# An antibody Fv against a Marsarchaeota peptidase A2 domain

A lone arginine stands among aliphatic side chains on the strands of this site, with acidic loops nearby. The target is a peptidase A2 domain-containing protein from Candidatus Marsarchaeota, possibly a single domain of it, and the binder is an antibody Fv.

Target: MFFCEIYCVGSFKVKAKVRAVEGSKSIEVELLVDSGSTYTVLPQSVLNDLGVIPKSDVKLKIADGSTIVRKKGEVVLEIDGNSVTTQVVFGNEGVYLLGSVTMEEMALTPDLINKKLVPVEAYMMLV

Starting design: VH: QVQLQQWGAGLLKPSETLSLTCAVYGGSMDRLFWSWIRQPPGKGLEWIGEISLRFPPNYNPSLKSRVTMSVDTSKNQFSLKVSSVTAADTAVYFCARSDGIAYYMDVWGKGTTVTVSS VL: QSVLTQPPSASGTPGQRVSISCSGSSSNIGGYDVWWYQQLPGTAPKLLIFDNKARPSGVPDRFSGSKSGTSASLAISGLRSEDEADYYCAANDLSLSAKVFGTGTKVTVL

Predicted starting complex, target first:
Amino acid sequence: MFFCEIYCVGSFKVKAKVRAVEGSKSIEVELLVDSGSTYTVLPQSVLNDLGVIPKSDVKLKIADGSTIVRKKGEVVLEIDGNSVTTQVVFGNEGVYLLGSVTMEEMALTPDLINKKLVPVEAYMMLV
Amino acid sequence: QVQLQQWGAGLLKPSETLSLTCAVYGGSMDRLFWSWIRQPPGKGLEWIGEISLRFPPNYNPSLKSRVTMSVDTSKNQFSLKVSSVTAADTAVYFCARSDGIAYYMDVWGKGTTVTVSS
Amino acid sequence: QSVLTQPPSASGTPGQRVSISCSGSSSNIGGYDVWWYQQLPGTAPKLLIFDNKARPSGVPDRFSGSKSGTSASLAISGLRSEDEADYYCAANDLSLSAKVFGTGTKVTVL
């Protein structure tokens, strides 16, 4: 058994292409794979520039255990040629997280040892 | 309950490097943002920047060329360096915590007074 | 130049209502939520209002916030002597890629 000190604590980065559902503008970003985040999070500025429209609110538990409400919208997100429409939270500047809901929609799970996303068997729905 | 304790050199000469440290007690530094804010005597608050364990730091553009922030996870601490100080850098410096989703700074240190001689 | 502008002072007698304006732009208040901080003399700022009008636990409901267009306002009803402090609005600013504070308002209780 090996030990990975700081940078193996459930995180690595993946490249993704992001666009608004009804937009043609696409950008490439690096997302931190974060199984502790329910939703994918992108900066407000990035989502506004892509023309992503806030569609709903979501309650989120933040690190101190308190609950806040944030805006959520939809993007088309592509990783390694695999594409889904997924929910995204309008986040702070500099925050780029790939959340567990998006990974489940893509039928992917983190391999923390090899630092990549790998396929998993999907239940009850397909992405 | 999370608490912040801060310290550093309080008296500097022009051109020296300001160095401050903030220790985090009662909580993890992961998944959060750690900010520095300053307040010149009799004046308002200025956000200097923020750092996290997971994302590159974000610095106020007005100070970016002179500012470096770092984290020491083994000590649960984060630090501020401001190079080439002048009298304009005389201020009370605060450390603070925020969440990347919440945006606001909800826990603050008590402040460290830094004076740069003229 | 400051991005968020507040009046330098405001005053009232105990029990009165005091309002503090915060004027910004489309790059900050116009697109983003507003926070308010209270700074008692000789202390660090304390979060008073977030998300334009929400109060953290322990902040009395006589403190209220609002936002319209590129401006925000903090109101203190039932003014008390312990409300004598400096008050700062704050928000993200898109064009600066930074958090910004207002110029600050000193509230005096007469």

Nothing here is measured in a laboratory: structures and outcomes alike are computed predictions.

Numbering runs sequentially along each chain. Binder residues carry VH or VL, and unprefixed residues belong to the target. Each design is made from the best so far, called the baseline, and compared with it.

## VH R to Y at position 54

VH R54 lies in CDR-H2, and its contacts are unknown because the starting complex cannot be modelled reliably. Set against the baseline, the variant's predicted affinity comes out ahead, and the mutation is kept. VH Y54 rests against S11 and L32 and makes a backbone hydrogen bond to K13. A neutral ring probably suits this leucine and lysine neighbourhood better than another positive charge.

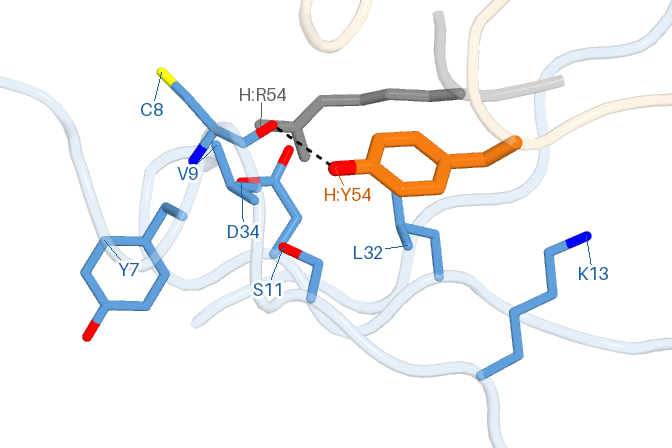
VH R to Y at position 54, with the old side chain gray, the new orange, and target residues including S11, K13 and L32 blue. Each close-up shows one of several predicted models, with close polar atoms joined by dashes; the description keeps to bonds found in a majority of the models.

## VH G to Q at position 100 and I to R at position 101

In CDR-H3, VH G100 grazes N92 and V95, while VH I101 lies against L60, I68 and R70, with a backbone hydrogen bond to R70. Predicted binding moves sharply downward, and the baseline stands. No reliable pose emerges. Placing arginine among aliphatic residues and beside R70 may be costly, although neither mutation is tested alone.

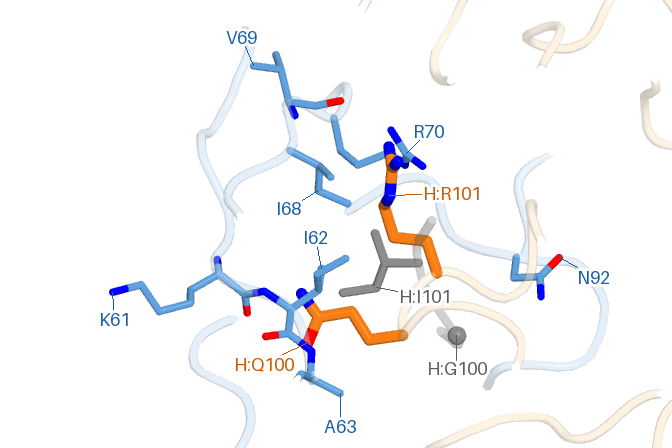
VH Q100 and VH R101 laid onto the earlier pose, near I68, R70 and N92.

## VH A to G at position 102

VH A102 only brushes I62, I68 and R70. The mutation is a predicted setback and is dropped. The binding mode becomes uncertain, which such light contacts hardly explain; glycine may make CDR-H3 too flexible.

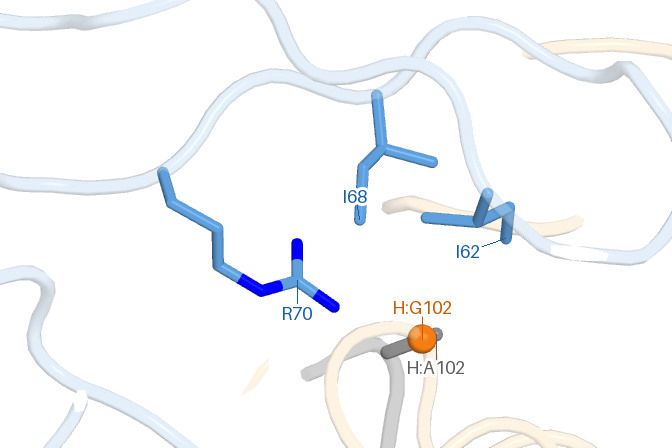
VH A to G at position 102, with I62, I68 and R70.

## VH D to Y at position 99

VH D99, in CDR-H3, touches I62 and hydrogen-bonds to the backbone of A63. The variant's computed affinity comes out far behind, so aspartate stays. The Fv cannot be placed with confidence, plausibly because a bulky ring cannot reproduce the short carboxylate's hydrogen bond.

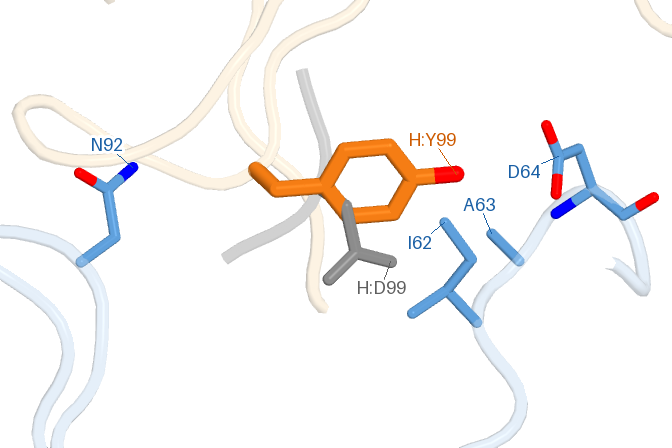
VH Y99 laid onto the earlier pose, near I62, A63 and D64.

## VH I to L at position 101

VH I101 contacts L60, I68 and R70. The direction of predicted binding is upward, and this design becomes the baseline. VH L101 keeps the backbone hydrogen bond to R70 but nestles against V41 and I62. VH A102 gains a backbone hydrogen bond to N92 and VH Y104 a hydrogen bond to D64, while VH Y54 leaves S11. Moving the side chain's branch outward seems to let the loop seat better.

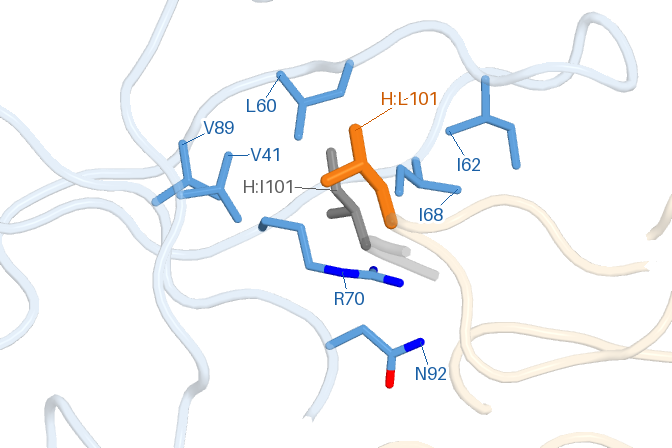
VH I to L at position 101, with V41, L60, I62, I68 and R70.

## VH F to Y at position 55

VH F55, in CDR-H2, leans on L32 and Y96. The mutation is predicted to be a major setback and is discarded. No dependable pose remains. The added hydroxyl may lack room or a hydrogen-bonding partner in this nonpolar patch.

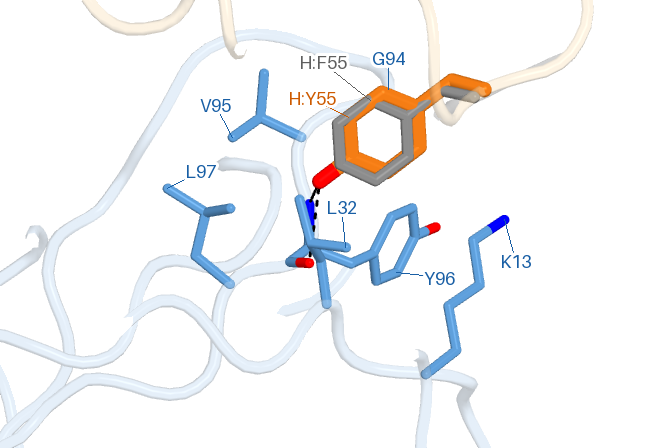
VH F to Y at position 55, with L32, V95 and Y96.

## VH D to V at position 99 and VL L to Q at position 94

VH D99 engages I62 and the A63 backbone, and VL L94, in CDR-L3, touches S45. Modelled affinity falls far behind the baseline, and neither mutation is kept. The complex is left unresolved. Valine, like tyrosine, removes the carboxylate, a plausible cause, though the VL mutation may contribute.

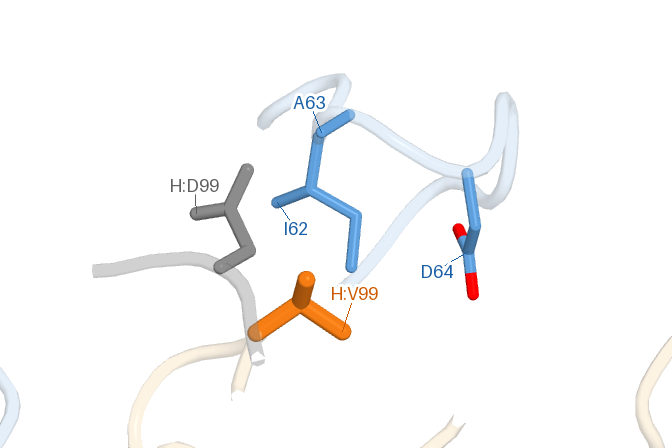
VH V99 laid onto the earlier pose, near I62, A63 and D64.

## VH F to M at position 55

The VH F55 ring lies against L32 and Y96. Expected binding heads steeply downward, so phenylalanine remains. The variant has no trustworthy pose. Hydrophobicity alone appears insufficient, since a flexible thioether cannot offer a ring's flat, rigid face.

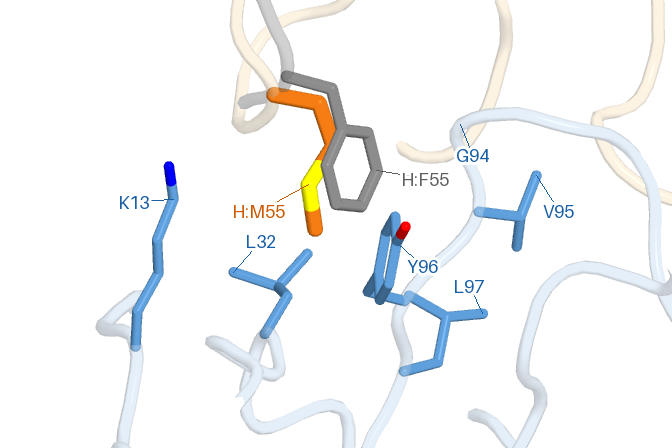
VH F to M at position 55, with L32, V95 and Y96.

## VH A to W at position 102

VH A102 now makes a backbone hydrogen bond to N92. Tryptophan is a large predicted setback and is not retained. The Fv's placement becomes doubtful. Taken with glycine, this suggests a position that benefits from some backbone restraint but has little room.

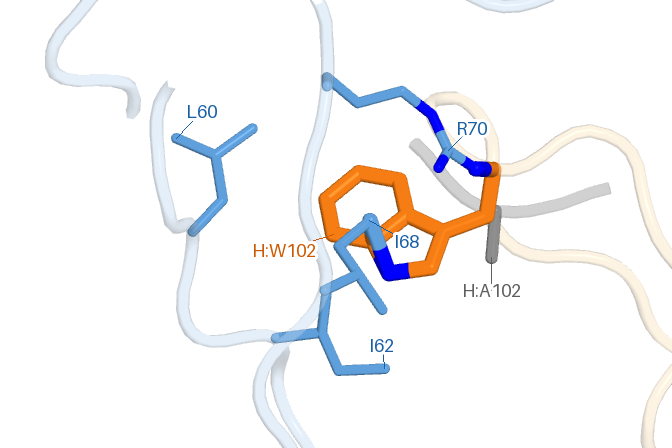
VH A to W at position 102, with L60, I62, I68 and R70.

## VH F to L at position 33 and F to D at position 55

VH F33, in CDR-H1, touches V95, and VH F55 touches L32 and Y96. Predicted affinity comes out behind, leaving the baseline unchanged. VH L33 meets N92 instead, and VH D55 forms a salt bridge with K13. That ion pair may partly offset the lost aromatic packing, but the two effects cannot be separated.

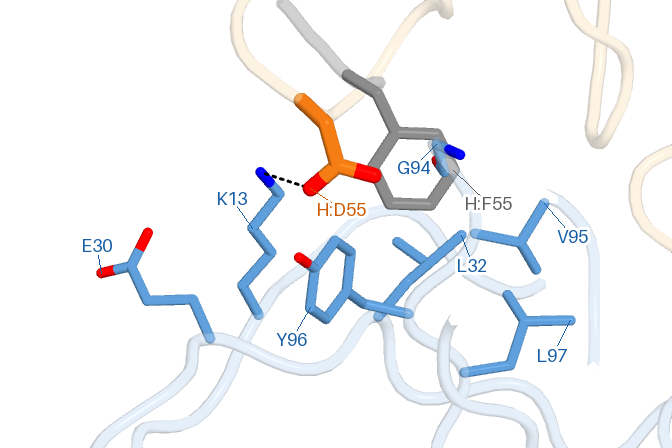
VH F to D at position 55, with K13, L32 and Y96.

## VH L to F at position 101 and Y to V at position 104

VH L101 sits against V41 and I62 with a backbone hydrogen bond to R70, while VH Y104 touches I62 and hydrogen-bonds to D64. Computed binding turns sharply downward, and both mutations are dropped. No clear pose is found. Phenylalanine may crowd the aliphatic patch, and valine has no hydroxyl for D64; either could be responsible.

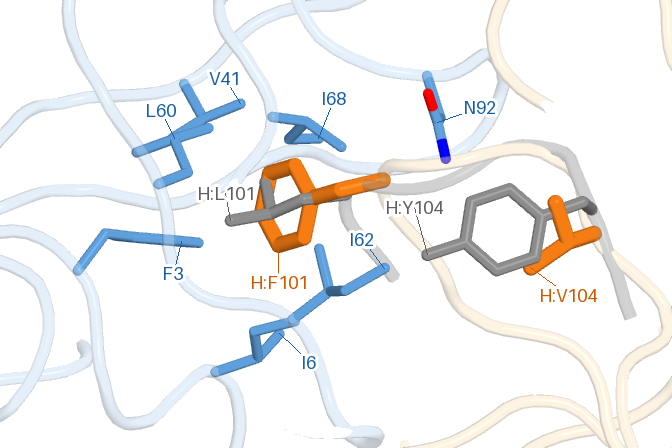
The mutations to VH F101 and VH V104, with V41, L60, I62 and I68.

## VL Y to R at position 32

VL Y32, in CDR-L1, lies along Q44 and E93 and hydrogen-bonds to E93. The mutation is a severe predicted setback and is set aside. VL R32 touches and hydrogen-bonds to Q44 but makes no salt bridge with E93. VH Y103 reaches R70, and VH A102 loses its bond to N92. Opposite charge apparently cannot replace the tyrosine's geometry.

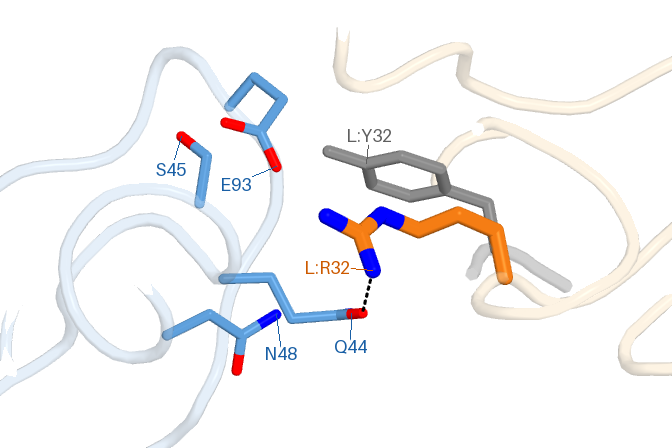
VL Y to R at position 32, with Q44, S45 and E93.

## VL Y to F at position 32

This mutation removes only the hydroxyl from VL Y32, which contacts Q44 and E93. Modelled affinity comes out far behind, so tyrosine stays. VL F32 still touches both residues, but the hydrogen bond to E93 is gone. That bond probably matters greatly, since new contacts of VH Y54 with S11 and VH Y103 with R70 do not compensate.

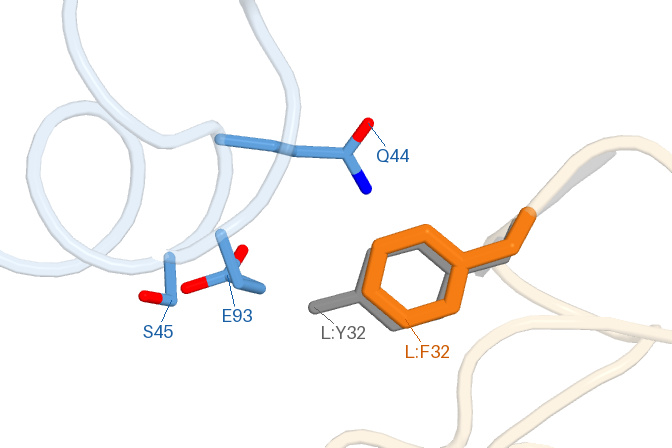
VL Y to F at position 32, with Q44, S45 and E93.

## VH L to F at position 32 and G to F at position 100

VH L32, in CDR-H1, skims A63, and VH G100 scarcely reaches N92 and V95. Predicted binding moves strongly upward, and both mutations enter the baseline. VH F32 presses against A63, while VH F100 covers V95 and makes a backbone hydrogen bond to N92. VH Y54 regains S11, and VH F55 adds V95. The rings likely fill loosely packed space, though neither can be credited alone.

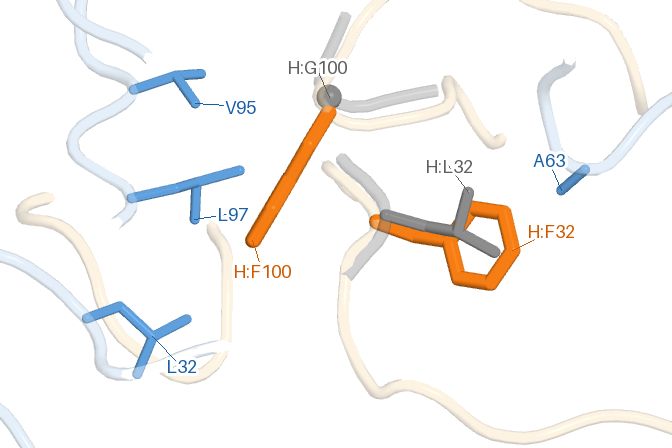
The mutations to VH F32 and VH F100, with target L32, A63, V95 and L97.

## VH F to W at position 32 and Y to R at position 103

VH F32 rests on A63, and VH Y103, in CDR-H3, on N92. The pair is predicted to be a large setback and is discarded. The pose shifts: VH W32 has no stable contact, and VH R103 only grazes I62, D64, I68, R70 and N92. VH D99 loses I62 and A63, and VH F55 loses V95, although VH F100 reaches L32 and VL L94 reaches S45. The indole's bulk or the added charge near R70 could displace the loops.

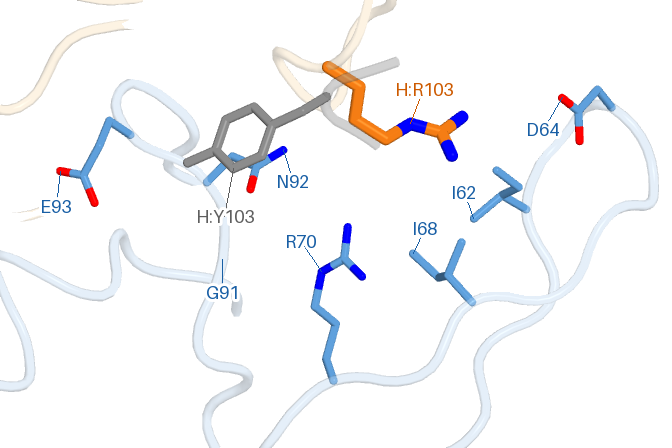
VH Y to R at position 103, with D64, R70 and N92.

## VH Y to T at position 103

VH Y103 lies against N92. The variant's predicted affinity comes out about even, and the baseline is retained. VH T103 hardly reaches N92, suggesting that the ring's packing contributes little.

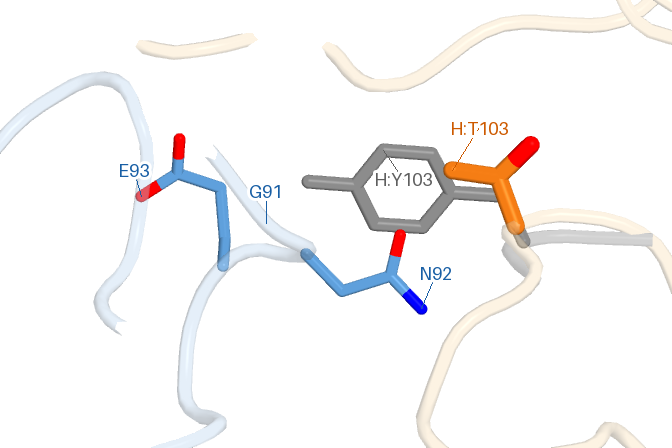
VH Y to T at position 103, with G91, N92 and E93.

## VH Y to F at position 54 and Y to Q at position 103

VH Y54 touches S11 and L32 with a backbone hydrogen bond to K13, and VH Y103 touches N92. Predicted binding shows no clear movement, so the baseline stands. VH F54 preserves the tyrosine's contacts, implying a dispensable hydroxyl. VH Q103 keeps N92 and hydrogen-bonds to the E93 backbone. VH A102 gains I68, VH Y104 gains I62 and VL D33 hydrogen-bonds to N92, while VH F100 loses its bond to N92. These changes may roughly cancel.

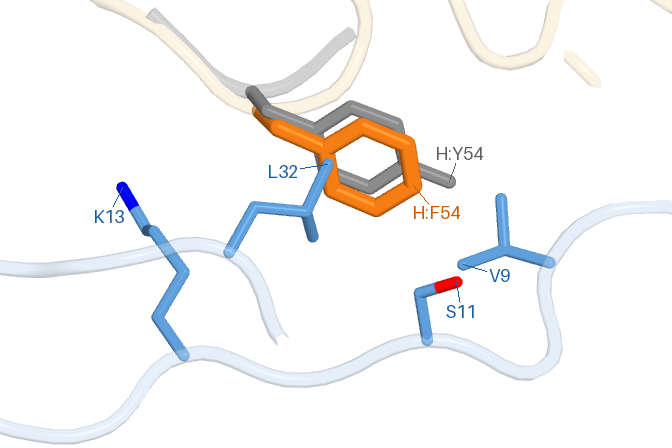
VH Y to F at position 54, with S11, K13 and L32.

## The resulting design and the target's preferences

The best design carries four VH mutations: L to F at position 32, R to Y at position 54, G to F at position 100 and I to L at position 101. Its interface is confidently modelled, and its predicted binding is far better than that of the start.

Final design: VH: QVQLQQWGAGLLKPSETLSLTCAVYGGSMDRFFWSWIRQPPGKGLEWIGEISLYFPPNYNPSLKSRVTMSVDTSKNQFSLKVSSVTAADTAVYFCARSDFLAYYMDVWGKGTTVTVSS VL: QSVLTQPPSASGTPGQRVSISCSGSSSNIGGYDVWWYQQLPGTAPKLLIFDNKARPSGVPDRFSGSKSGTSASLAISGLRSEDEADYYCAANDLSLSAKVFGTGTKVTVL

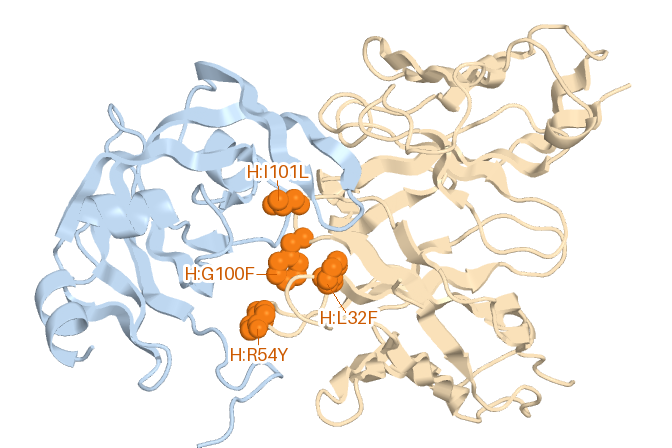
The whole final complex, with the target pale blue, the binder pale orange and side chains that differ from the start as orange spheres.

The predictions favor aromatic rings over L32, A63, V95 and Y96: phenylalanine at VH 32, 33, 55 and 100, and tyrosine or phenylalanine at VH 54. In CDR-H3 they also favor leucine at VH 101 against V41 and I62, and alanine at VH 102, with backbone hydrogen bonds to R70 and N92. VH 103 is more permissive, accepting tyrosine, threonine or glutamine.

The favored polar partners are aspartate at VH 99 for the A63 backbone and tyrosine at VL 32 for E93. VH Y104 hydrogen-bonds to D64, though it is never varied alone. Modelled salt bridges join VL D33 and VL D51 to R70, and VH R31 to D34, but no mutation probes them.

The predictions argue against replacing VH D99 or VH F55, removing the hydroxyl of VL Y32, or putting glycine or tryptophan at VH 102. On the weaker evidence of paired mutations, they also disfavor tryptophan at VH 32, phenylalanine at VH 101, and arginine at VH 101 or 103, close to the target's own R70.